Side-chain edits in a nanobody against ribonuclease VapC

A histidine on one helix marked the binding site on the bacterial ribonuclease VapC. Nearby lay a hydrophobic patch, a loop with two prolines and a helical stretch rich in charged residues. All structures and binding effects described here were computed, and none has been tested experimentally.

Target sequence: MRLLLDTNVLSEVTKPRPDEAVLKWLHGLDEDRTFISIVSIAEIRRGVALMDAGRKRGALDEWLTYDLPQRFENRIIPVEGPVASAWGDLMALAKRSGRGLASMHGLIAATAVAHQLTLATRNTKDFEGFGIDIVDPWGV

Starting nanobody (VHH) sequence: QVQLVETGGGLVQPGGSLRLSCTASGFTYNFFTATWYRQAPGKQRELVAVIWFIDGSTNYTDSVRGRFTISRDNTKNMVYLQMNSLKPEDTAVYYCNVGLFGSWGQGTQVTVSS

The two are predicted to dock like this:
Amino acid sequence: MRLLLDTNVLSEVTKPRPDEAVLKWLHGLDEDRTFISIVSIAEIRRGVALMDAGRKRGALDEWLTYDLPQRFENRIIPVEGPVASAWGDLMALAKRSGRGLASMHGLIAATAVAHQLTLATRNTKDFEGFGIDIVDPWGV
Amino acid sequence: QVQLVETGGGLVQPGGSLRLSCTASGFTYNFFTATWYRQAPGKQRELVAVIWFIDGSTNYTDSVRGRFTISRDNTKNMVYLQMNSLKPEDTAVYYCNVGLFGSWGQGTQVTVSS
């Protein structure tokens, strides 16, 4: 199974008390078949920038700047032609279907479509109906 | 690639103590969490202890709470599990893990028998 981790799954390990079932699920993954989107890095960066200065902000900044890029390397998927095209198609489908799909969630979904990945997310309802295979680490 | 080596296991009598060590090499050990798991023969691997590096808080599975202590030494890139008042049901292979993904090496065998 080739997985794309949504931002909420990726950031779970940064919480003071991560859900233990999610932690076990993550630790059981095949790392070489697990991907993240550059959009998730952007979302976490925004969250860090909104934090007050302090030890926790600094630790998250270092993790995001150094540890994540070194860990994932080429498994961080950029927003390039294939993702951009898939995004346009998904946003049009959402509009015609009367669905509210936020632009950032649309880019995550488009990454999963363009690269034929299963999306791991807590927000399964946001992504249902777009031709994406979904798993919910909290529901297992 | 982060490589993890667990040491400190052995044979001990009930009521005894052991200190397990987890040494990381390769990239940094300074993720937000470190965990110890154990796996007894014929059983699923279970999470035993977790330490969160940001605030130093810890948590334990109920069967070891008050007997086991997870800690870290930033100066040596080491994570420890101090195991006191050991019982036969603590017999297992113990594994450490840091960060997002699991690294499942050989672990270290702990055997508690009279």
């Amino acid at each position: 199974m080739r997985l794309l981790l949504d931002t909420n799954v990726l950031s779970e390990v940064t919480k003071p008390r991560p859900d233990e079932a999610v932690l076990k699920w993550l630790h059981g993954l095949d790392e070489d078949r697990t991907f993240i989107s550059i959009v998730s890095i952007a979302e976490i960066r925004r969250g860090v920038a909104l934090m007050d200065a302090g030890r926790k902000r600094g630790a998250l900044d270092e993790w995001l700047t150094y540890d994540l890029p070194q860990r994932f390397e080429n498994r961080i998927i950029p927003v390039e032609g294939p993702v951009a095209s898939a995004w346009g198609d998904l946003m049009a489908l959402a509009k015609r279907s009367g669905r509210g799909l936020a632009s950032m969630h649309g880019l995550i979904a488009a990454t999963a479509v363009a690269h034929q990945l299963t999306l791991a997310t807590r927000n399964t309802k946001d992504f249902e109906g777009f031709g994406i295979d979904i798993v919910d680490p909290w529901g297992v | 690639q982060v490589q993890l080596v667990e040491t400190g296991g052995g044979l001990v009598q009930p009521g005894g103590s052991l200190r397990l060590s987890c040494t990381a090499s390769g990239f940094t050990y300074n993720f937000f969490t470190a965990t110890w798991y154990r796996q007894a023969p014929g059983k699923q691997r279970e999470l035993v202890a977790v330490i969160w590096f940001i605030d130093g808080s810890t948590n334990y599975t109920d069967s070891v709470r008050g007997r086991f202590t997870i800690s870290r030494d930033n100066t040596k890139n080491m994570v420890y599990l101090q195991m006191n008042s050991l019982k036969p049901e603590d017999t297992a292979v113990y594994y450490c893990n840091v960060g997002l993904f699991g690294s499942w090496g050989q672990g270290t065998q702990v055997t508690v028998s009279s």

Numbering is sequential along each chain and follows no antibody scheme. In the starting model, binder T35, Y37, N97, G99 and W104 surrounded target H27. Binder F32 in CDR1 lay against target T14, A59, L60 and W63, W52 in CDR2 covered the target's P16–P18 loop, and L100 and F101 in CDR3 met target F72. Each mutant was compared with the parent, meaning the best design up to that point. All edits were in the binder.

Against the target, F32L, W52Q and F101L made for a better predicted binder. L32 kept target T14, L60 and W63, while L101 kept E31 and F72 and gained a backbone hydrogen bond to R71. Q52 replaced a broad ring contact with hydrogen bonds to the backbone of target V13 and K15, suggesting that this loop suited a polar partner. The individual contributions could not be separated, and the mutant became the parent.

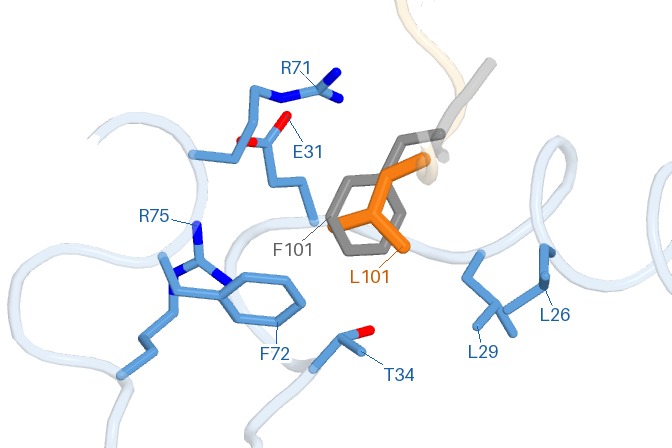
F101L near target E31, R71 and F72, with the old side chain in gray, the new one in orange and target residues in blue. Here and below, any dashes link polar atoms that lie close in one sampled model; some don't hold up in repeat predictions, and the text doesn't count them.

Where G26D, T33S and S57G were made, predicted affinity slipped. Binder T33 and S57 had hydrogen-bonded to the backbone of target V13 and P16, respectively, but their smaller replacements made no lasting contact. Neither did D26 in CDR1. Losing these two anchors probably contributed, and the parent was retained.

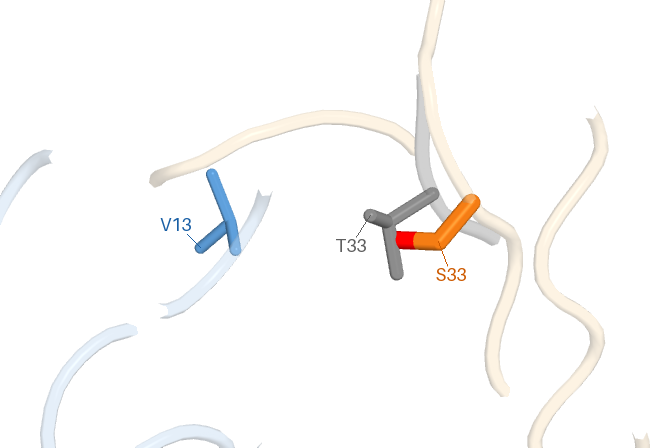
T33S beside target V13.

The modeled effect of F27T, I54Q and L100M on binding was a reduction. T27 lost a marginal contact with target Q70. In CDR2, Q54 gained a hydrogen bond to the target's T14 backbone but left L60, and M100 held L10, V13 and F72 but left L26. The new polar bond apparently did not offset the lost nonpolar contacts.

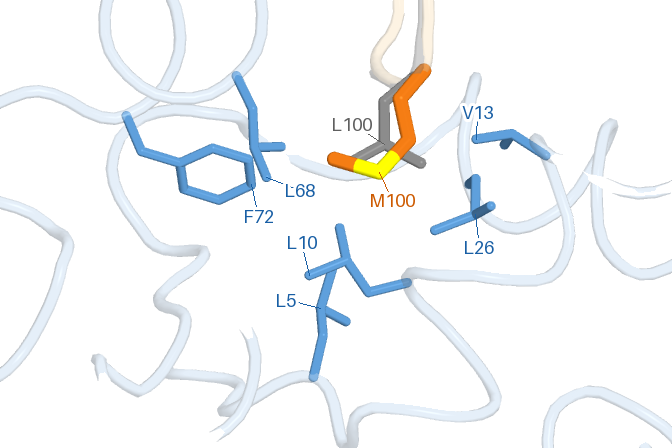
L100M among target L10, V13, L26 and F72.

Q52S, I54V and L100M made for a worse binder in the calculations. S52 seemed too short to maintain the glutamine's backbone hydrogen bonds, and V54 reached target K56 but no longer L60. This time M100 kept all of the leucine's partners, so the visible losses lay in CDR2.

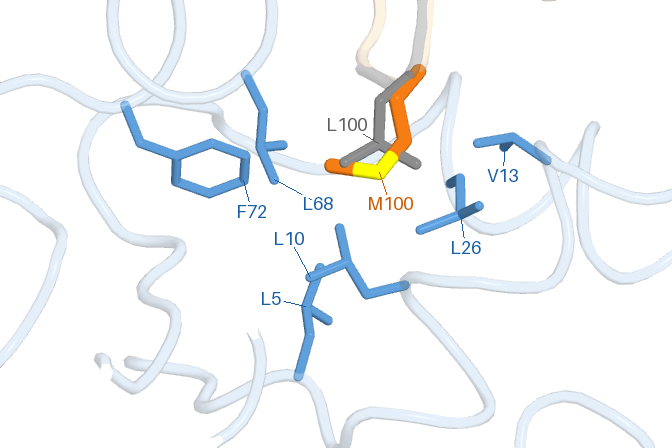
L100M with target L10, V13, L26 and F72 around it.

With Y29N, I54N and L101F, computed affinity fell. N29 gave up the tyrosine's contact with target Y66, whereas N54 kept K56 and L60 and bonded to the T14 backbone. The restored F101 regained target L29 and T34 but lost the backbone hydrogen bond to R71, hinting that wider coverage here was not enough.

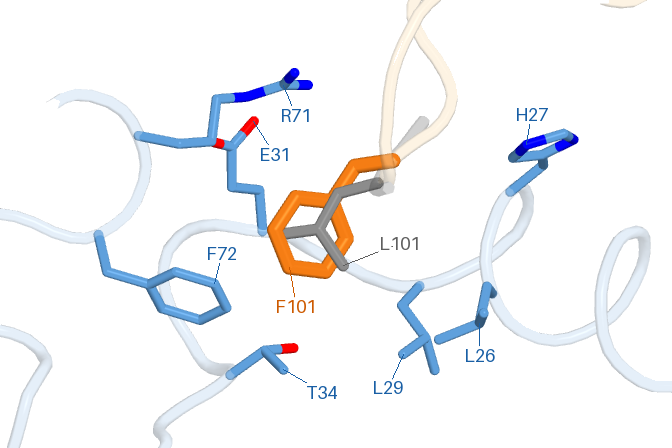
L101F near target L29, E31, T34 and F72.

The predicted effect of F53Y, V98W and L101N was a large reduction. The mutant could not be placed reliably on the target, so its contacts offered no explanation. In the parent, F53 had made no sustained contact and V98 had only grazed target R71. A bulky W98, or a polar N101 beside target F72, might have disturbed CDR3.

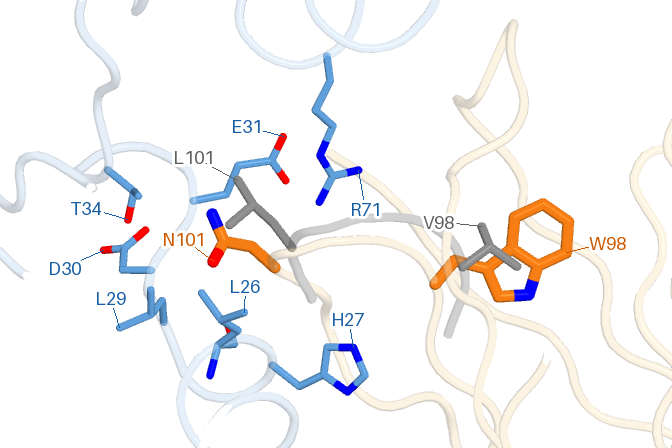
L101N and V98W near target H27, E31 and R71.

N30F, L32W and L101Y made for a much worse predicted binder, again with no dependable binding geometry. N30 had only brushed target E62, while L32 had rested against L60 and W63, and L101 against F72. Crowding by the larger aromatic rings was plausible but unconfirmed.

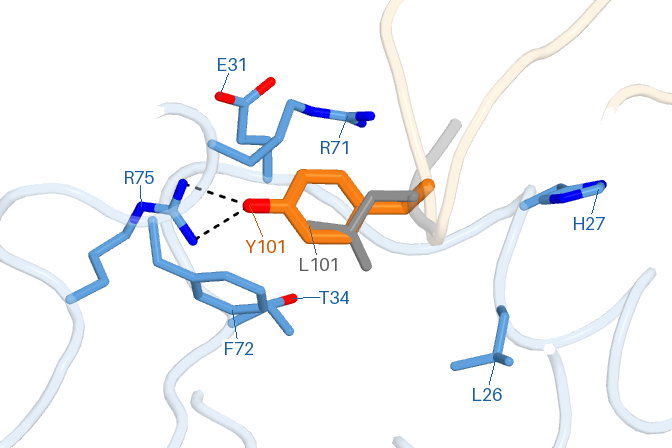
L101Y near target E31, R71 and F72.

Where Y29R, L32M and G102E were introduced, modeled affinity declined. R29 and M32 kept their predecessors' partners. E102 in CDR3 brought a negative charge near target D30 and E31 without making firm contact. Binder L100 also lost target L10 and L26, and binder N97 lost its hydrogen bond to H27, suggesting that CDR3 had shifted.

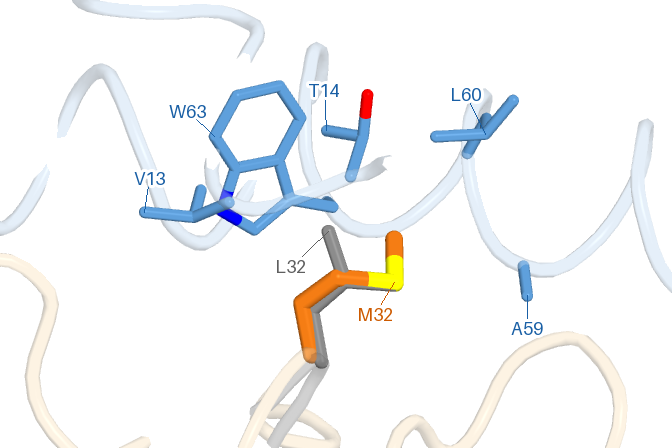
L32M beside target T14, L60 and W63.

The effect of T33V, D55Y and S57T on computed binding was an improvement. V33 traded a hydrogen bond for nonpolar contact with target V13. D55 had scarcely reached target P16, but Y55 lay against K15, P16 and K56, where the proline ring and lysine methylenes could accommodate an aromatic face. T57 kept the bond to the P16 backbone and added contact with R17, and binder T58 gained a backbone hydrogen bond to R17. This mutant became the parent.

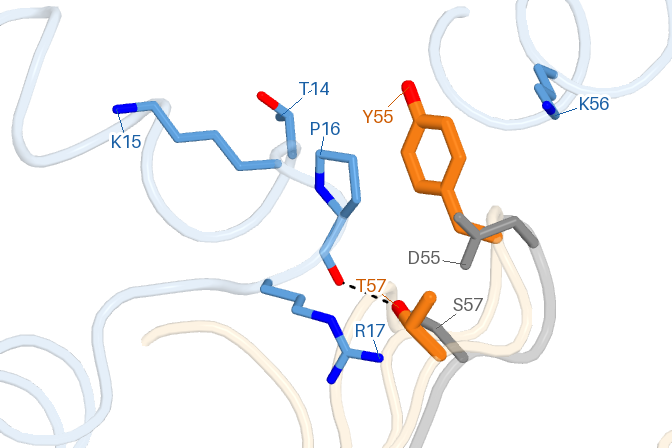
D55Y and S57T beside target K15, P16, R17 and K56.

F27Y, T35H and L100P made for a far weaker predicted binder, whose position on the target was uncertain. The replaced residues had contacted target Q70, H27 and the hydrophobic patch, respectively. Proline restricts the backbone and has less reach than leucine, so it may have distorted CDR3, although no edit could be singled out.

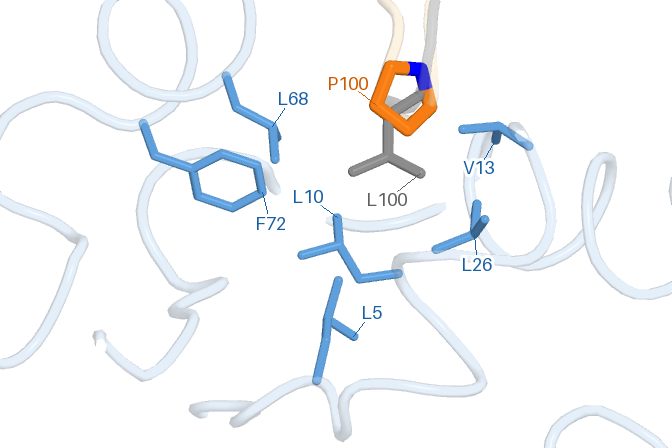
L100P near target L10, V13, L26 and F72.

With T57A, L101R and G102S, expected affinity dropped. A57 could not hydrogen-bond to target P16 as threonine had. R101 formed a salt bridge with target D67 but left F72 and approached the like-charged R71. S102 bonded to the backbone of target L26 and L29, yet binder L100 lost L10 and F72. The polar gains seemed to come at the expense of the hydrophobic patch.

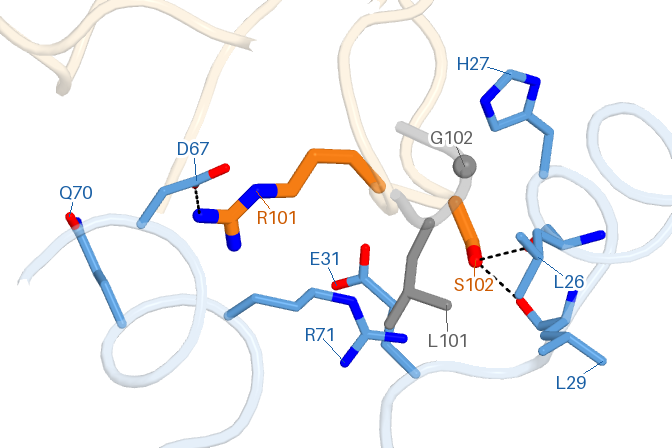
L101R and G102S near target L26, E31, D67 and R71.

The predicted effect of F31Y, L100I and G102A was an improvement. Y31 in CDR1 remained peripheral, near target D67, and I100 kept L10, V13, L26 and F72. Unlike glycine, A102 rested against target H27 and made a backbone hydrogen bond to R71, perhaps steadying CDR3. Binder Q52 added a bond to the T14 backbone, although binder N97 lost H27. These edits were carried into the parent.

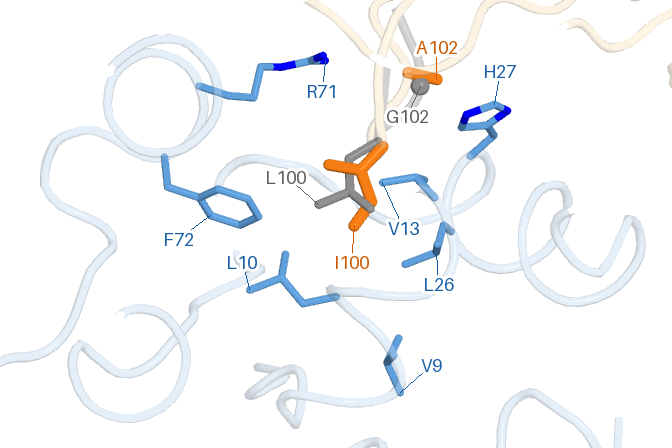
L100I and G102A among target V13, L26, H27, R71 and F72.

N30K, V50R and I100F made for a much poorer binder in the model. K30 lost the contact with target E62, R50 in CDR2 formed a salt bridge with E20, and F100 kept all of the isoleucine's partners. Binder Q52 and V98 lost hydrogen bonds to target T14 and R71, respectively. The larger side chains may have strained the fit, but the contacts did not explain the size of the loss.

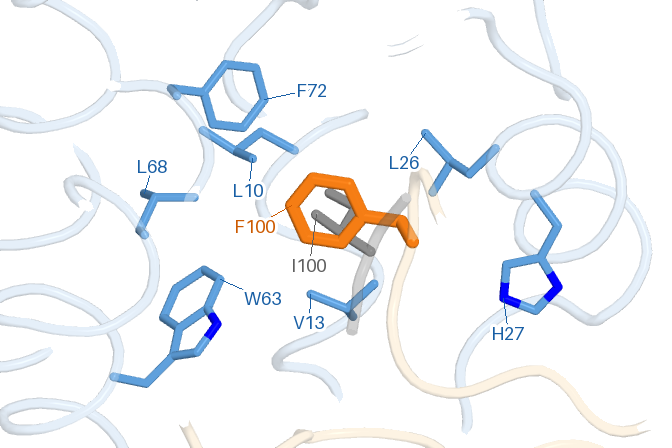
I100F among target L10, V13, L26 and F72.

Where I54Y, Y55R and N59R were made, predicted affinity fell sharply. Y54 bonded to the target's T14 backbone but left A59 and L60. Binder R55 lost target K15 and sat near K56, while R59 in CDR2 formed a salt bridge with E20 but approached R17. Repulsion from these basic target residues was a likely contributor.

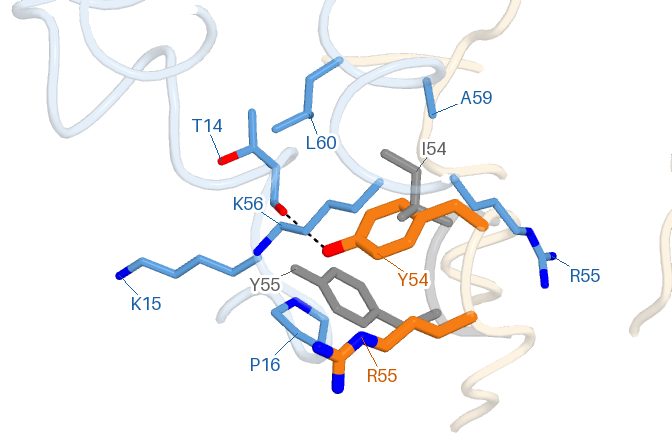
I54Y and Y55R near target K15, P16, K56 and L60.

The computed effect of I54W, T57Y and V98D was a reduction. W54 lay along target R55, K56 and A59 but missed L60. Y57 touched target R17 and P18 but lost the hydrogen bond to P16, and D98 lost the backbone bond to R71. The larger rings apparently did not compensate, and the parent was retained.

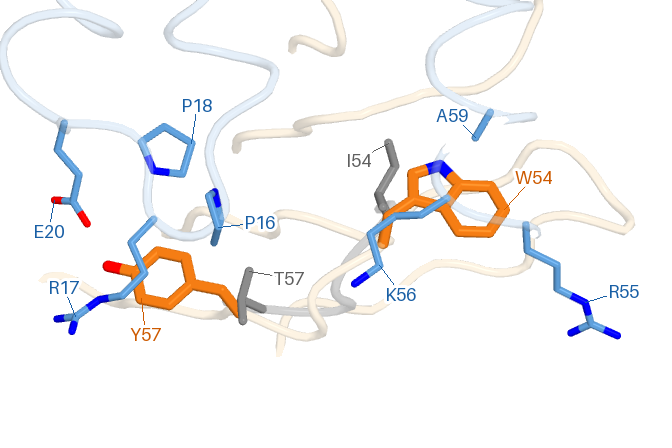
I54W and T57Y near target P16, R17, K56 and A59.

The best design overall was therefore the mutant that introduced F31Y, L100I and G102A, which also carried F32L, T33V, W52Q, D55Y, S57T and F101L. It was predicted to bind far better than the starting nanobody, and its interface was modeled with confidence.

Final sequence: QVQLVETGGGLVQPGGSLRLSCTASGFTYNYLVATWYRQAPGKQRELVAVIQFIYGTTNYTDSVRGRFTISRDNTKNMVYLQMNSLKPEDTAVYYCNVGILASWGQGTQVTVSS

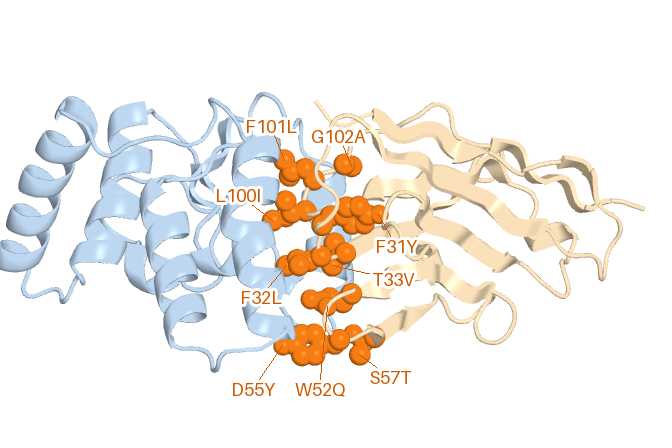
The final complex, with the target in pale blue, the binder in pale orange and side chains that differ from the start as orange spheres.

Since edits always came in groups, preferences at single positions remained inferences. The predictions favored medium-sized aliphatic side chains on the target's nonpolar surfaces: binder I100 against L10, V13, L26 and F72, L101 against F72, L32 against W63, V33 against V13 and I54 against K56 and L60. Around target H27, they favored a small A102 alongside the unchanged T35, Y37, G99 and W104. Along the target's V13–P18 segment, they favored hydrogen bonds to the backbone from Q52 and T57, with an aromatic Y55 against K15 and P16, while binder N59 bonded to nearby E20. Changes to avoid, by the same predictions, were large rings at binder positions 32, 54, 100 and 101, shortened side chains at 52 and 57, proline at 100, acidic residues at 98 and 102, and arginine near target R17, K56 or R71, even where it gained a salt bridge.